# Side-chain replacements in a minibinder against alpha-fetoprotein

The target is an albumin domain of human alpha-fetoprotein.

Target sequence: KYIQESQALAKRSCGLFQKLGEYYLQNAFLVAYTKKAPQLTSSELMAITRKMAATAATCCQLSEDKLLACGEGAADIIIGHLCIRHEMTPVNPGVGQCCTSSYANRRPCFSSLVVDETYVPPAFSDDKFIFHKDLCQAQGVALQTMKQEFLINLVKQKPQITEEQLEAVIADFSGLLEKCCQGQEQEVCFAEEGQKLIS

Starting binder: NEAARRVAREIISGARAGKRAHRRVNGDGDKEDLEDFDAFANFFEKALKLPDLTDEQVDFIYFFRFMFLIPPSFIGF

Predicted complex (target, then binder):
């Protein structure tokens, strides 16, 4: 009975996430895994989270009785890739601990993994948060990639950022676009407003 | 059991914040989506009222967290 109820909830969650889209899912994974493994590059984080979002979308095509098995199998594969990456060049102690766990315990370990406490954010660097007027013209995948690079850089700079703080920064980013893309001297506007966004 | 309970609380918190964000962006017109957020929160709240979680409940908490992150910040982003 509990299994049937949980399968129904998972299928219901799929319905909502299909409306929100894979970009939404990938962003969720990006923030979570940048906190857990900030030592990965932006390209690495985008690639693994793209797989996570694509897997969720694929599993959500199945009947509700197959969702859990699909998710567990896909999780094992994705975690396997991350753990192979860790073996090549150690990521951090938390990832290492999860990767040395039995296969059955890897998924719970990663799900419960918190912000990496050994990570020291880099010194603030303007070049990671300088926006250019090209942002005003960006569309589709190009715009999504720019937003995702911003999210990764933000979380690497502020790994303890809360959902509330993140929501505020995202709202400020939208305001920055409206303000700086409407007027003249867009590069000056972006330089001034970009600095405020991170403070 | 405590790690799973923490994860479940994170799911509940995310679902409630997601409902608020969805309402702010989309208003009350999309009631099915708002009810979905409530269903997510209610399901895991019922599990947390139990003195012990079964292995099946623990497994599902971790599955759901792994597959379905619910961060409200990206609705509309």
């Amino acid at each position: 009975k509990y299994i049937q109820e949980s399968q129904a909830l998972a299928k219901r969650s799929c319905g909502l996430f299909q409306k929100l889209g894979e970009y939404y899912l990938q962003n969720a994974f990006l923030v979570a895994y940048t906190k857990k493994a900030p030592q990965l590059t932006s390209s690495e984080l985008m690639a693994i989270t793209r797989k996570m979002a694509a897997t969720a979308a694929t599993c959500c095509q199945l009947s509700e009785d197959k969702l859990l098995a699909c998710g567990e199998g896909a999780a094992d594969i994705i975690i396997g890739h991350l753990c192979i990456r860790h073996e090549m060049t150690p990521v951090n102690p938390g990832v290492g601990q999860c990767c040395t766990s039995s296969y059955a315990n890897r998924r719970p370990c990663f799900s419960s993994l918190v912000v990496d406490e050994t990570y020291v954010p880099p010194a603030f660097s303007d070049d990671k948060f300088i926006f250019h007027k090209d942002l005003c013209q960006a569309q589709g995948v190009a715009l999504q990639t720019m937003k995702q690079e911003f999210l990764i850089n933000l979380v690497k700079q502020k790994p303890q950022i809360t959902e509330e703080q993140l929501e505020a920064v995202i709202a400020d980013f939208s305001g920055l676009l409206e303000k700086c893309c409407q007027g003249q001297e867009q590069e000056v506007c972006f330089a001034e407003e970009g600095q405020k966004l991170i403070s | 059991n405590e790690a799973a309970r923490r994860v479940a609380r994170e799911i509940i918190s995310g679902a409630r914040a997601g409902k608020r964000a969805h309402r702010r962006v989309n208003g009350d017109g999309d009631k099915e989506d708002l009810e979905d957020f409530d269903a997510f929160a209610n399901f895991f709240e019922k599990a947390l009222k139990l003195p012990d979680l079964t292995d099946e409940q623990v497994d599902f908490i971790y599955f759901f967290r792994f597959m379905f992150l619910i961060p409200p910040s990206f609705i509309g982003f």

All structures and binding outcomes here come from computation, not from experiment.

## The helical face and the C-terminal loop

Variant 1 changes binder phenylalanine 44 to tryptophan (helix 2) and phenylalanine 64 to asparagine (helix 3). Both original rings touch target Leu9, and Phe64 also meets target Ser13. Where these replacements are made, predicted affinity falls sharply. Trp44 keeps its contact, whereas Asn64 only grazes target Ser13. Lost hydrophobic cover is a plausible cause, although neither replacement is tested alone.

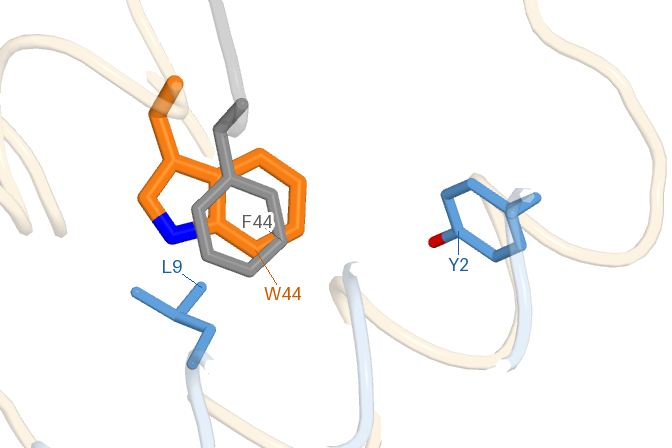
Phenylalanine 44 (gray) to tryptophan (orange), with target Tyr2 and Leu9 (blue). These views use one predicted model apiece and draw its polar contacts as dashes; the text counts only contacts that most of the models share.

Variant 2 changes alanine 21 to arginine (helix 1) and aspartate 33 to tyrosine (helix 2). The alanine grazes target Glu167; the aspartate touches target Leu16 and pairs with Lys19. Owing to these replacements, the modelled complex weakens. Arg21 forms salt bridges with target Glu163, Glu164 and Glu167, and Tyr33 meets target Leu16, Lys19 and Leu20. Binder Asp36 and Phe37 lose packing, which may outweigh those gains.

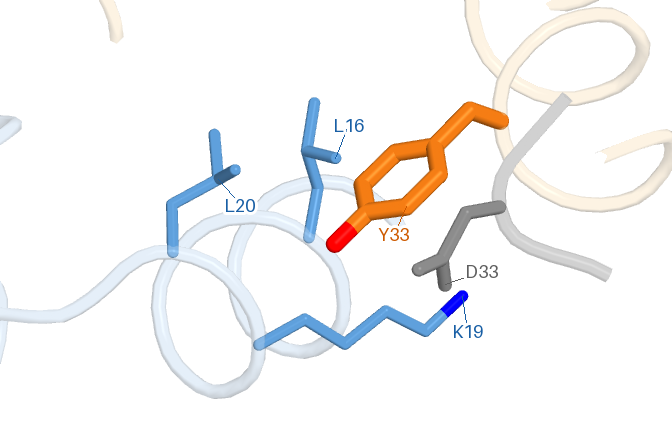
Aspartate 33 to tyrosine, with target Leu16, Lys19 and Leu20.

Variant 3 changes phenylalanine 74 to leucine in the loop, where the ring contacts target Asn27, Ala28, Val31, Leu151, Leu166 and Ile170. It is predicted to bind more avidly than the start and becomes the incumbent, the basis for subsequent variants. Leu74 meets target Tyr24, Asn27, Ala28 and Leu151; a smaller hydrophobic group may settle more easily between these helices.

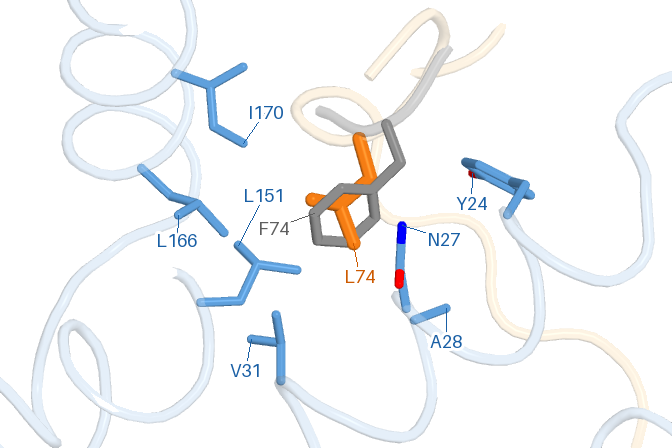
Phenylalanine 74 to leucine, with target Tyr24, Asn27, Ala28 and Leu151.

Variant 4 changes phenylalanine 68 to leucine and phenylalanine 77 to glutamine, both in the loop. The first ring contacts target Ala10, Ser13, Cys14, Phe17 and Cys60; the second, target Lys147, Leu151, Ile170 and Phe173. The takeaway is that computed binding deteriorates greatly. The binder shifts, leaving Leu68 against target Phe29 and the Gln77 backbone hydrogen-bonded to target Ser174. One or both rings probably anchor the loop.

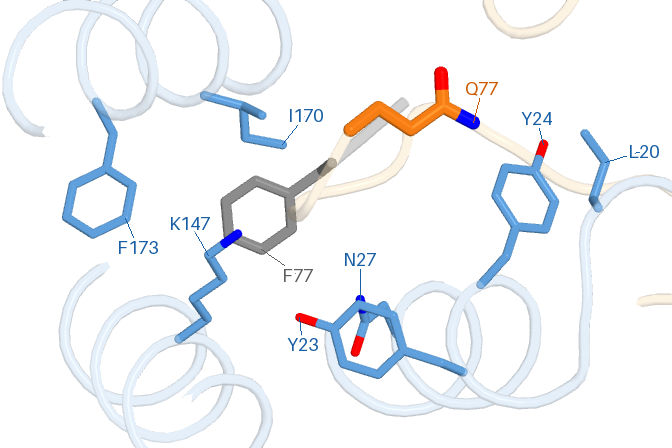
Phenylalanine 77 to glutamine, with target Lys147, Ile170 and Phe173.

Variant 5 changes aspartate 33 to alanine, at the contact with target Leu16 and Lys19. Predicted binding stays put, and the incumbent remains. Alanine hardly reaches either residue, suggesting that the salt bridge to the lysine contributes little.

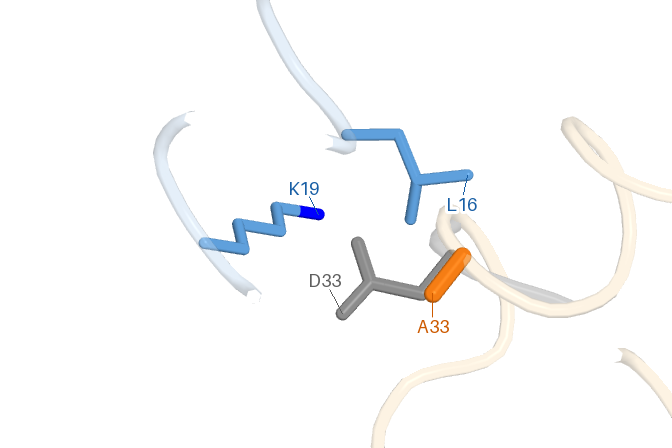
Aspartate 33 to alanine, with target Leu16 and Lys19.

## Around target Arg12, Tyr24 and Ala28

Variant 6 changes aspartate 36 to threonine (helix 2) and leucine 69 to proline (loop). The aspartate pairs with target Arg12 and touches Leu16; the leucine meets target Ala28 and Phe29. Where both replacements are made, predicted affinity climbs, and both are kept. Thr36 hydrogen-bonds to target Arg12, while Pro69 adds target Leu25. Proline may stiffen the loop favorably, but its contribution is not isolated.

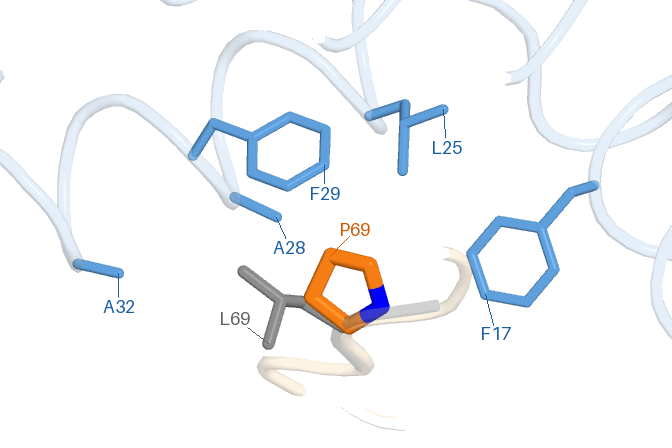
Leucine 69 to proline, with target Leu25, Ala28 and Phe29.

Variant 7 changes threonine 36 to serine, beside target Arg12 and Leu16. The modelled complex stays about as stable, and threonine is retained. Serine keeps both contacts and the hydrogen bond, so the methyl group appears dispensable.

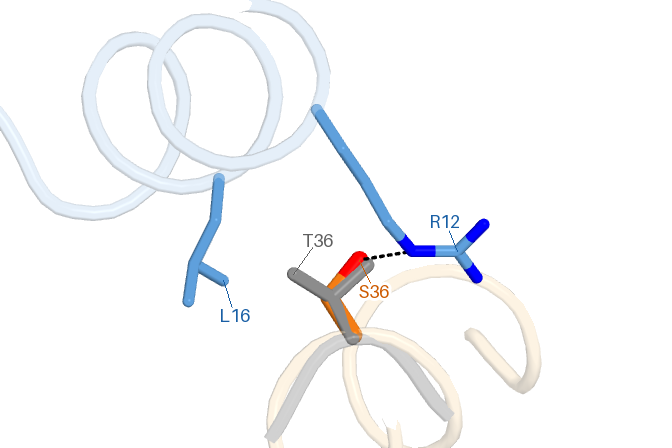
Threonine 36 to serine, with target Arg12 and Leu16.

Variant 8 changes proline 71 to serine, where the loop rests against target Tyr24 and Ala28. It is expected to bind more avidly and becomes the incumbent. Ser71 preserves a backbone hydrogen bond to target Tyr24 and adds a side-chain bond to target Glu163. Release of proline's backbone constraint may matter more than the added bond.

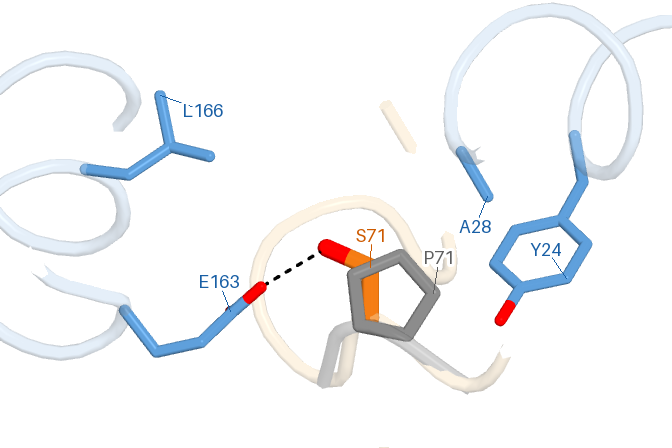
Proline 71 to serine, with target Tyr24, Ala28 and Glu163.

Variant 9 changes methionine 67 to phenylalanine (helix 3) and serine 71 to phenylalanine. The methionine touches target Ala56, Cys59 and Gly71; the serine bonds to target Tyr24 and Glu163. The upshot is that computed binding holds steady, and neither replacement is kept. Binder Phe67 meets target Gly71 and Ala75, while binder Phe71 meets target Ala28, Val31 and Ala32, perhaps offsetting the lost bond to the glutamate.

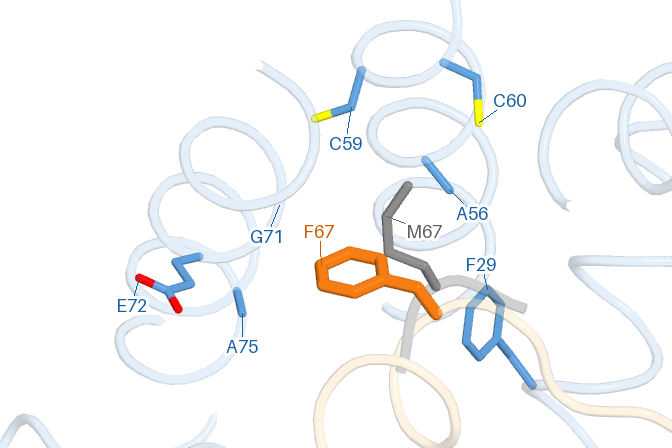
Methionine 67 to phenylalanine, with target Ala56, Cys59, Gly71 and Ala75.

Variant 10 changes serine 71 to arginine, again beside target Tyr24 and Glu163. Predicted binding stays level, and serine remains. Arginine forms a salt bridge with target Glu163 but approaches target Lys35, so attraction and repulsion may cancel. Three dissimilar residues fare alike here, consistent with a benefit from removing proline.

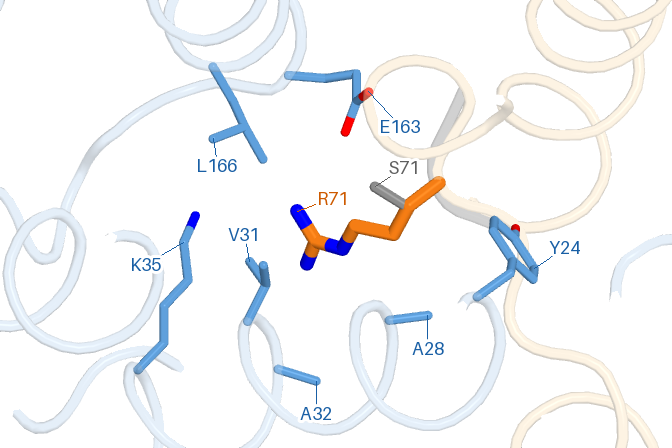
Serine 71 to arginine, with target Tyr24, Lys35 and Glu163.

## Around target Leu20, Ala56 and Glu72

Variant 11 changes histidine 22 to tyrosine (helix 1) and aspartate 59 to arginine (helix 3). The histidine grazes target Leu16 and Leu20; the aspartate lies near target Glu72. Where these replacements are made, predicted affinity climbs slightly, giving a new incumbent. Tyr22 rests against both leucines, and Arg59 touches target Leu68 and pairs with Glu72. Either closer packing or turning repulsion into attraction could account for the gain.

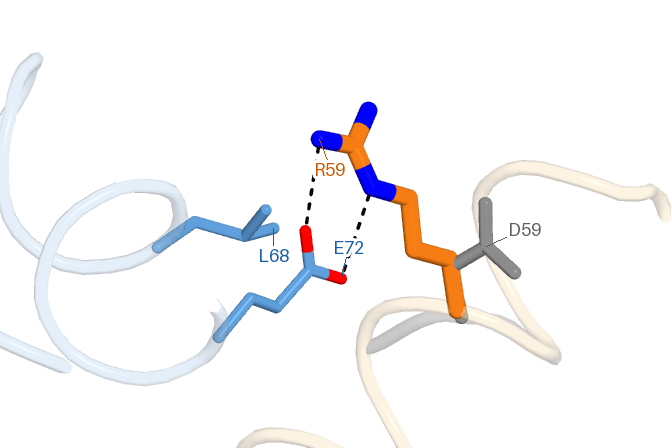
Aspartate 59 to arginine, with target Leu68 and Glu72.

Variant 12 changes tyrosine 22 to leucine and, in the loop, isoleucine 75 to valine. The tyrosine contacts target Leu16 and Leu20; the isoleucine, target Leu20 and Tyr24. The modelled complex is about as strong as before, and the incumbent stands. Both smaller residues scarcely reach their partners, implying that this packing is of modest value.

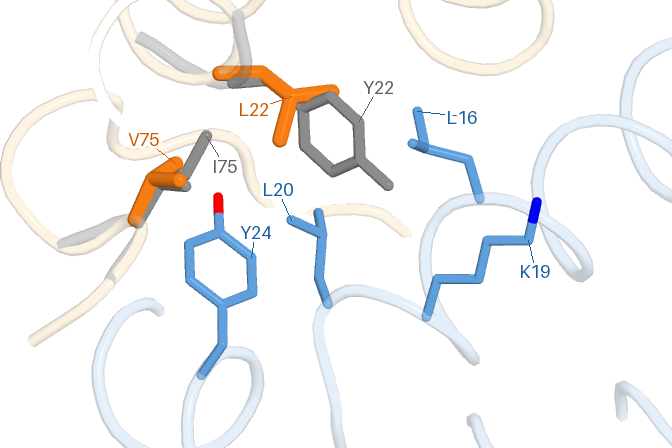
Tyrosine 22 to leucine and isoleucine 75 to valine, with target Leu16, Leu20 and Tyr24.

Variant 13 changes aspartate 33 to alanine and methionine 67 to glutamine. The aspartate meets target Leu16 and Lys19; the methionine, target Thr55, Ala56, Cys59 and Gly71. The variant is expected to bind about as well as the incumbent and is set aside. Ala33 loses the salt bridge, while Gln67 hydrogen-bonds to the backbone of target Ala56, possibly compensating for reduced packing.

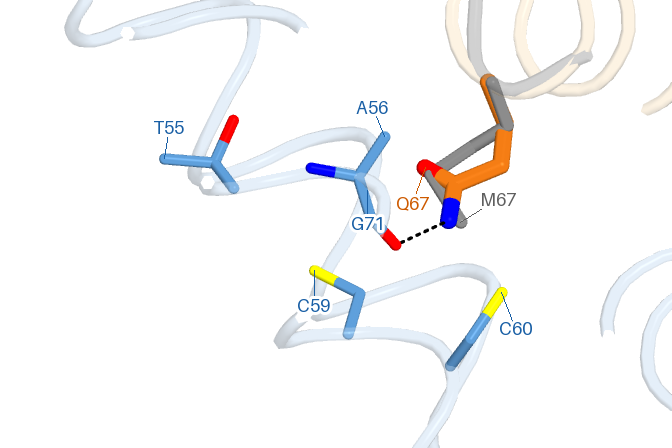
Methionine 67 to glutamine, with target Thr55, Ala56, Cys59 and Gly71.

## The target's N-terminal helix and neighboring surfaces

Variant 14 changes threonine 36 to glutamate, at the contact with target Arg12 and Leu16. The takeaway is that predicted binding holds steady, so threonine stays. Glutamate pairs with target Arg12 and hydrogen-bonds to Ser13, but the cost of stripping water from a charge may absorb the benefit.

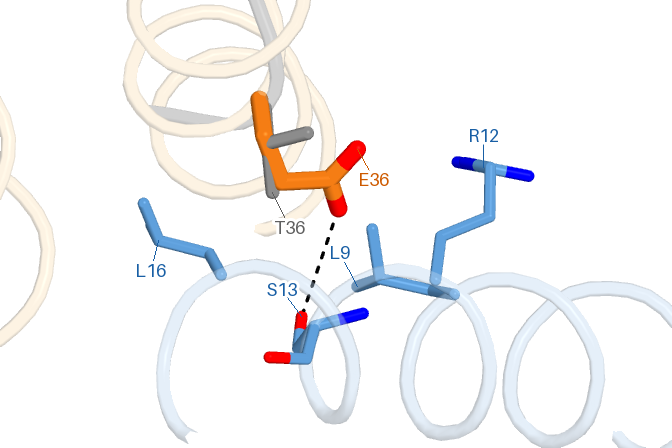
Threonine 36 to glutamate, with target Arg12, Ser13 and Leu16.

Variant 15 changes glutamate 56 to phenylalanine, where helix 3 touches target Tyr2. Computed binding stays put, and glutamate is retained. The ring additionally reaches target Ile3, Ser6 and Leu68, but binder Phe66 and Met67 lose contact with target Thr55, which may cancel the gain.

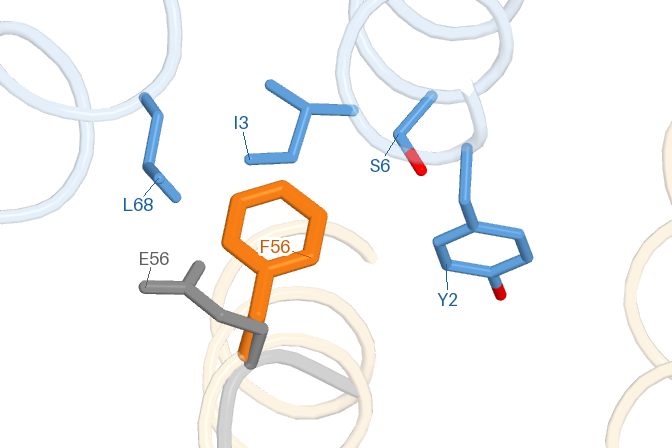
Glutamate 56 to phenylalanine, with target Tyr2, Ile3, Ser6 and Leu68.

Variant 16 changes phenylalanine 40 to isoleucine in helix 2, where the ring contacts target Leu9, Ser13, Leu16 and Phe17. With this replacement, predicted affinity edges up, and the variant becomes the incumbent. Ile40 only brushes target Leu9 and Ser13, while binder Ile70 regains target Phe17. The contacts do not clearly explain the slight gain.

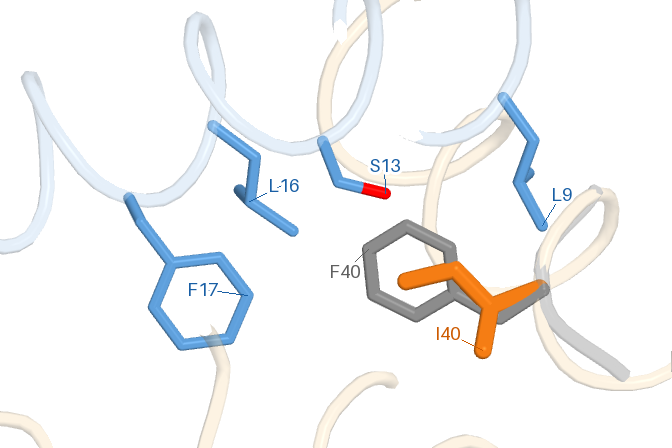
Phenylalanine 40 to isoleucine, with target Leu9, Ser13, Leu16 and Phe17.

Variant 17 changes threonine 36 to asparagine and leucine 74 to valine. The threonine meets target Arg12 and Leu16; the leucine, target Tyr24, Asn27, Ala28, Leu151 and Leu166. The modelled complex keeps roughly its strength, and neither replacement is adopted. Of these partners only target Leu166 is lost, and the hydrogen bond to target Arg12 survives, which probably explains the tolerance.

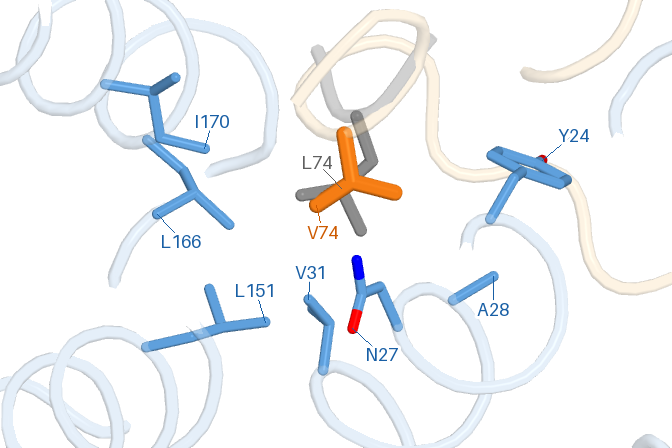
Leucine 74 to valine, with target Tyr24, Ala28, Leu151 and Leu166.

Variant 18 changes threonine 36 to tyrosine and alanine 39 to phenylalanine, both in helix 2. The threonine hydrogen-bonds to target Arg12; the alanine grazes target Leu9 and Arg12. The variant is predicted to bind less avidly than the incumbent. Tyr36 touches target Arg12 and Leu16 without the hydrogen bond, and Phe39 meets target Leu9. The lost bond or the added bulk may be responsible.

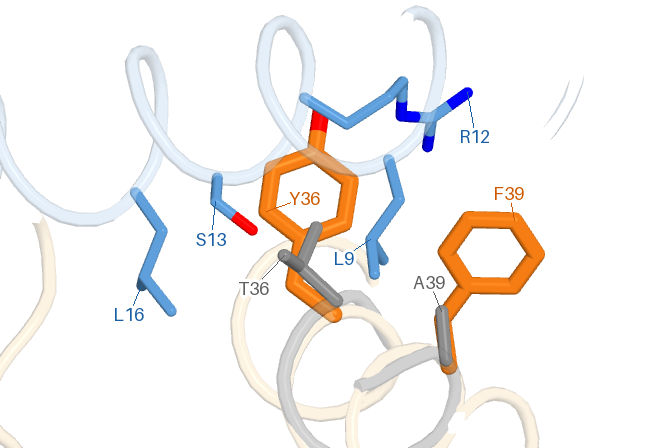
Threonine 36 to tyrosine and alanine 39 to phenylalanine, with target Leu9, Arg12 and Leu16.

Variant 19 changes methionine 67 to phenylalanine alone, against target Ala56, Cys59 and Gly71. In sum, computed binding holds steady, and methionine remains. The ring meets the same residues, suggesting a site that accepts varied shapes.

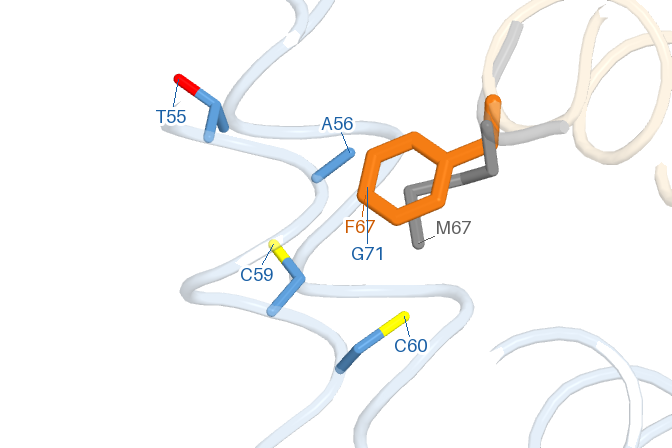
Methionine 67 to phenylalanine, with target Ala56, Cys59 and Gly71.

## The whole interface

Variant 16 ranks best overall, with predicted binding far better than the start. It carries the replacements Tyr22, Thr36, Ile40, Arg59, Pro69, Ser71 and Leu74.

Final binder: NEAARRVAREIISGARAGKRAYRRVNGDGDKEDLETFDAIANFFEKALKLPDLTDEQVRFIYFFRFMFPISPSLIGF

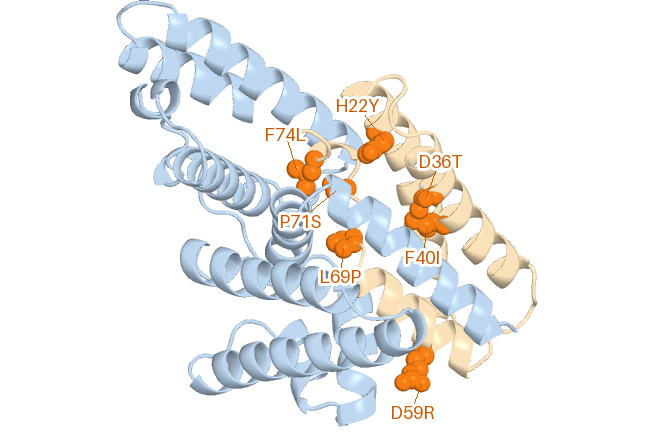
The final complex, with the target pale blue, the binder pale orange and side chains that differ from the start as orange spheres.

The predictions favor a hydrophobic interface carried by binder helix 3 and the following loop. Binder Phe64 covers target Leu9, Phe68 lies by target Phe17, and Phe77 meets target Ile170 and Phe173. Both large losses involve replacing rings from this set, although always in paired changes. Binder Phe43, Phe60 and Phe63 also make broad contacts but are untested.

Elsewhere in the binder, the predictions favor an aliphatic residue at 74, a non-proline residue at 71 and, slightly, isoleucine over phenylalanine at 40. Proline at 69, a residue at 36 able to bond to target Arg12, and a positive charge at 59 facing target Glu72 have support from combined replacements. Positions 56 and 67 tolerate the alternatives tried.

Besides the loss of the aromatic anchors, the changes to avoid are the bulky pairs tried at 21 and 33 and at 36 and 39. Extra salt bridges or contacts do not by themselves raise predicted affinity for this target.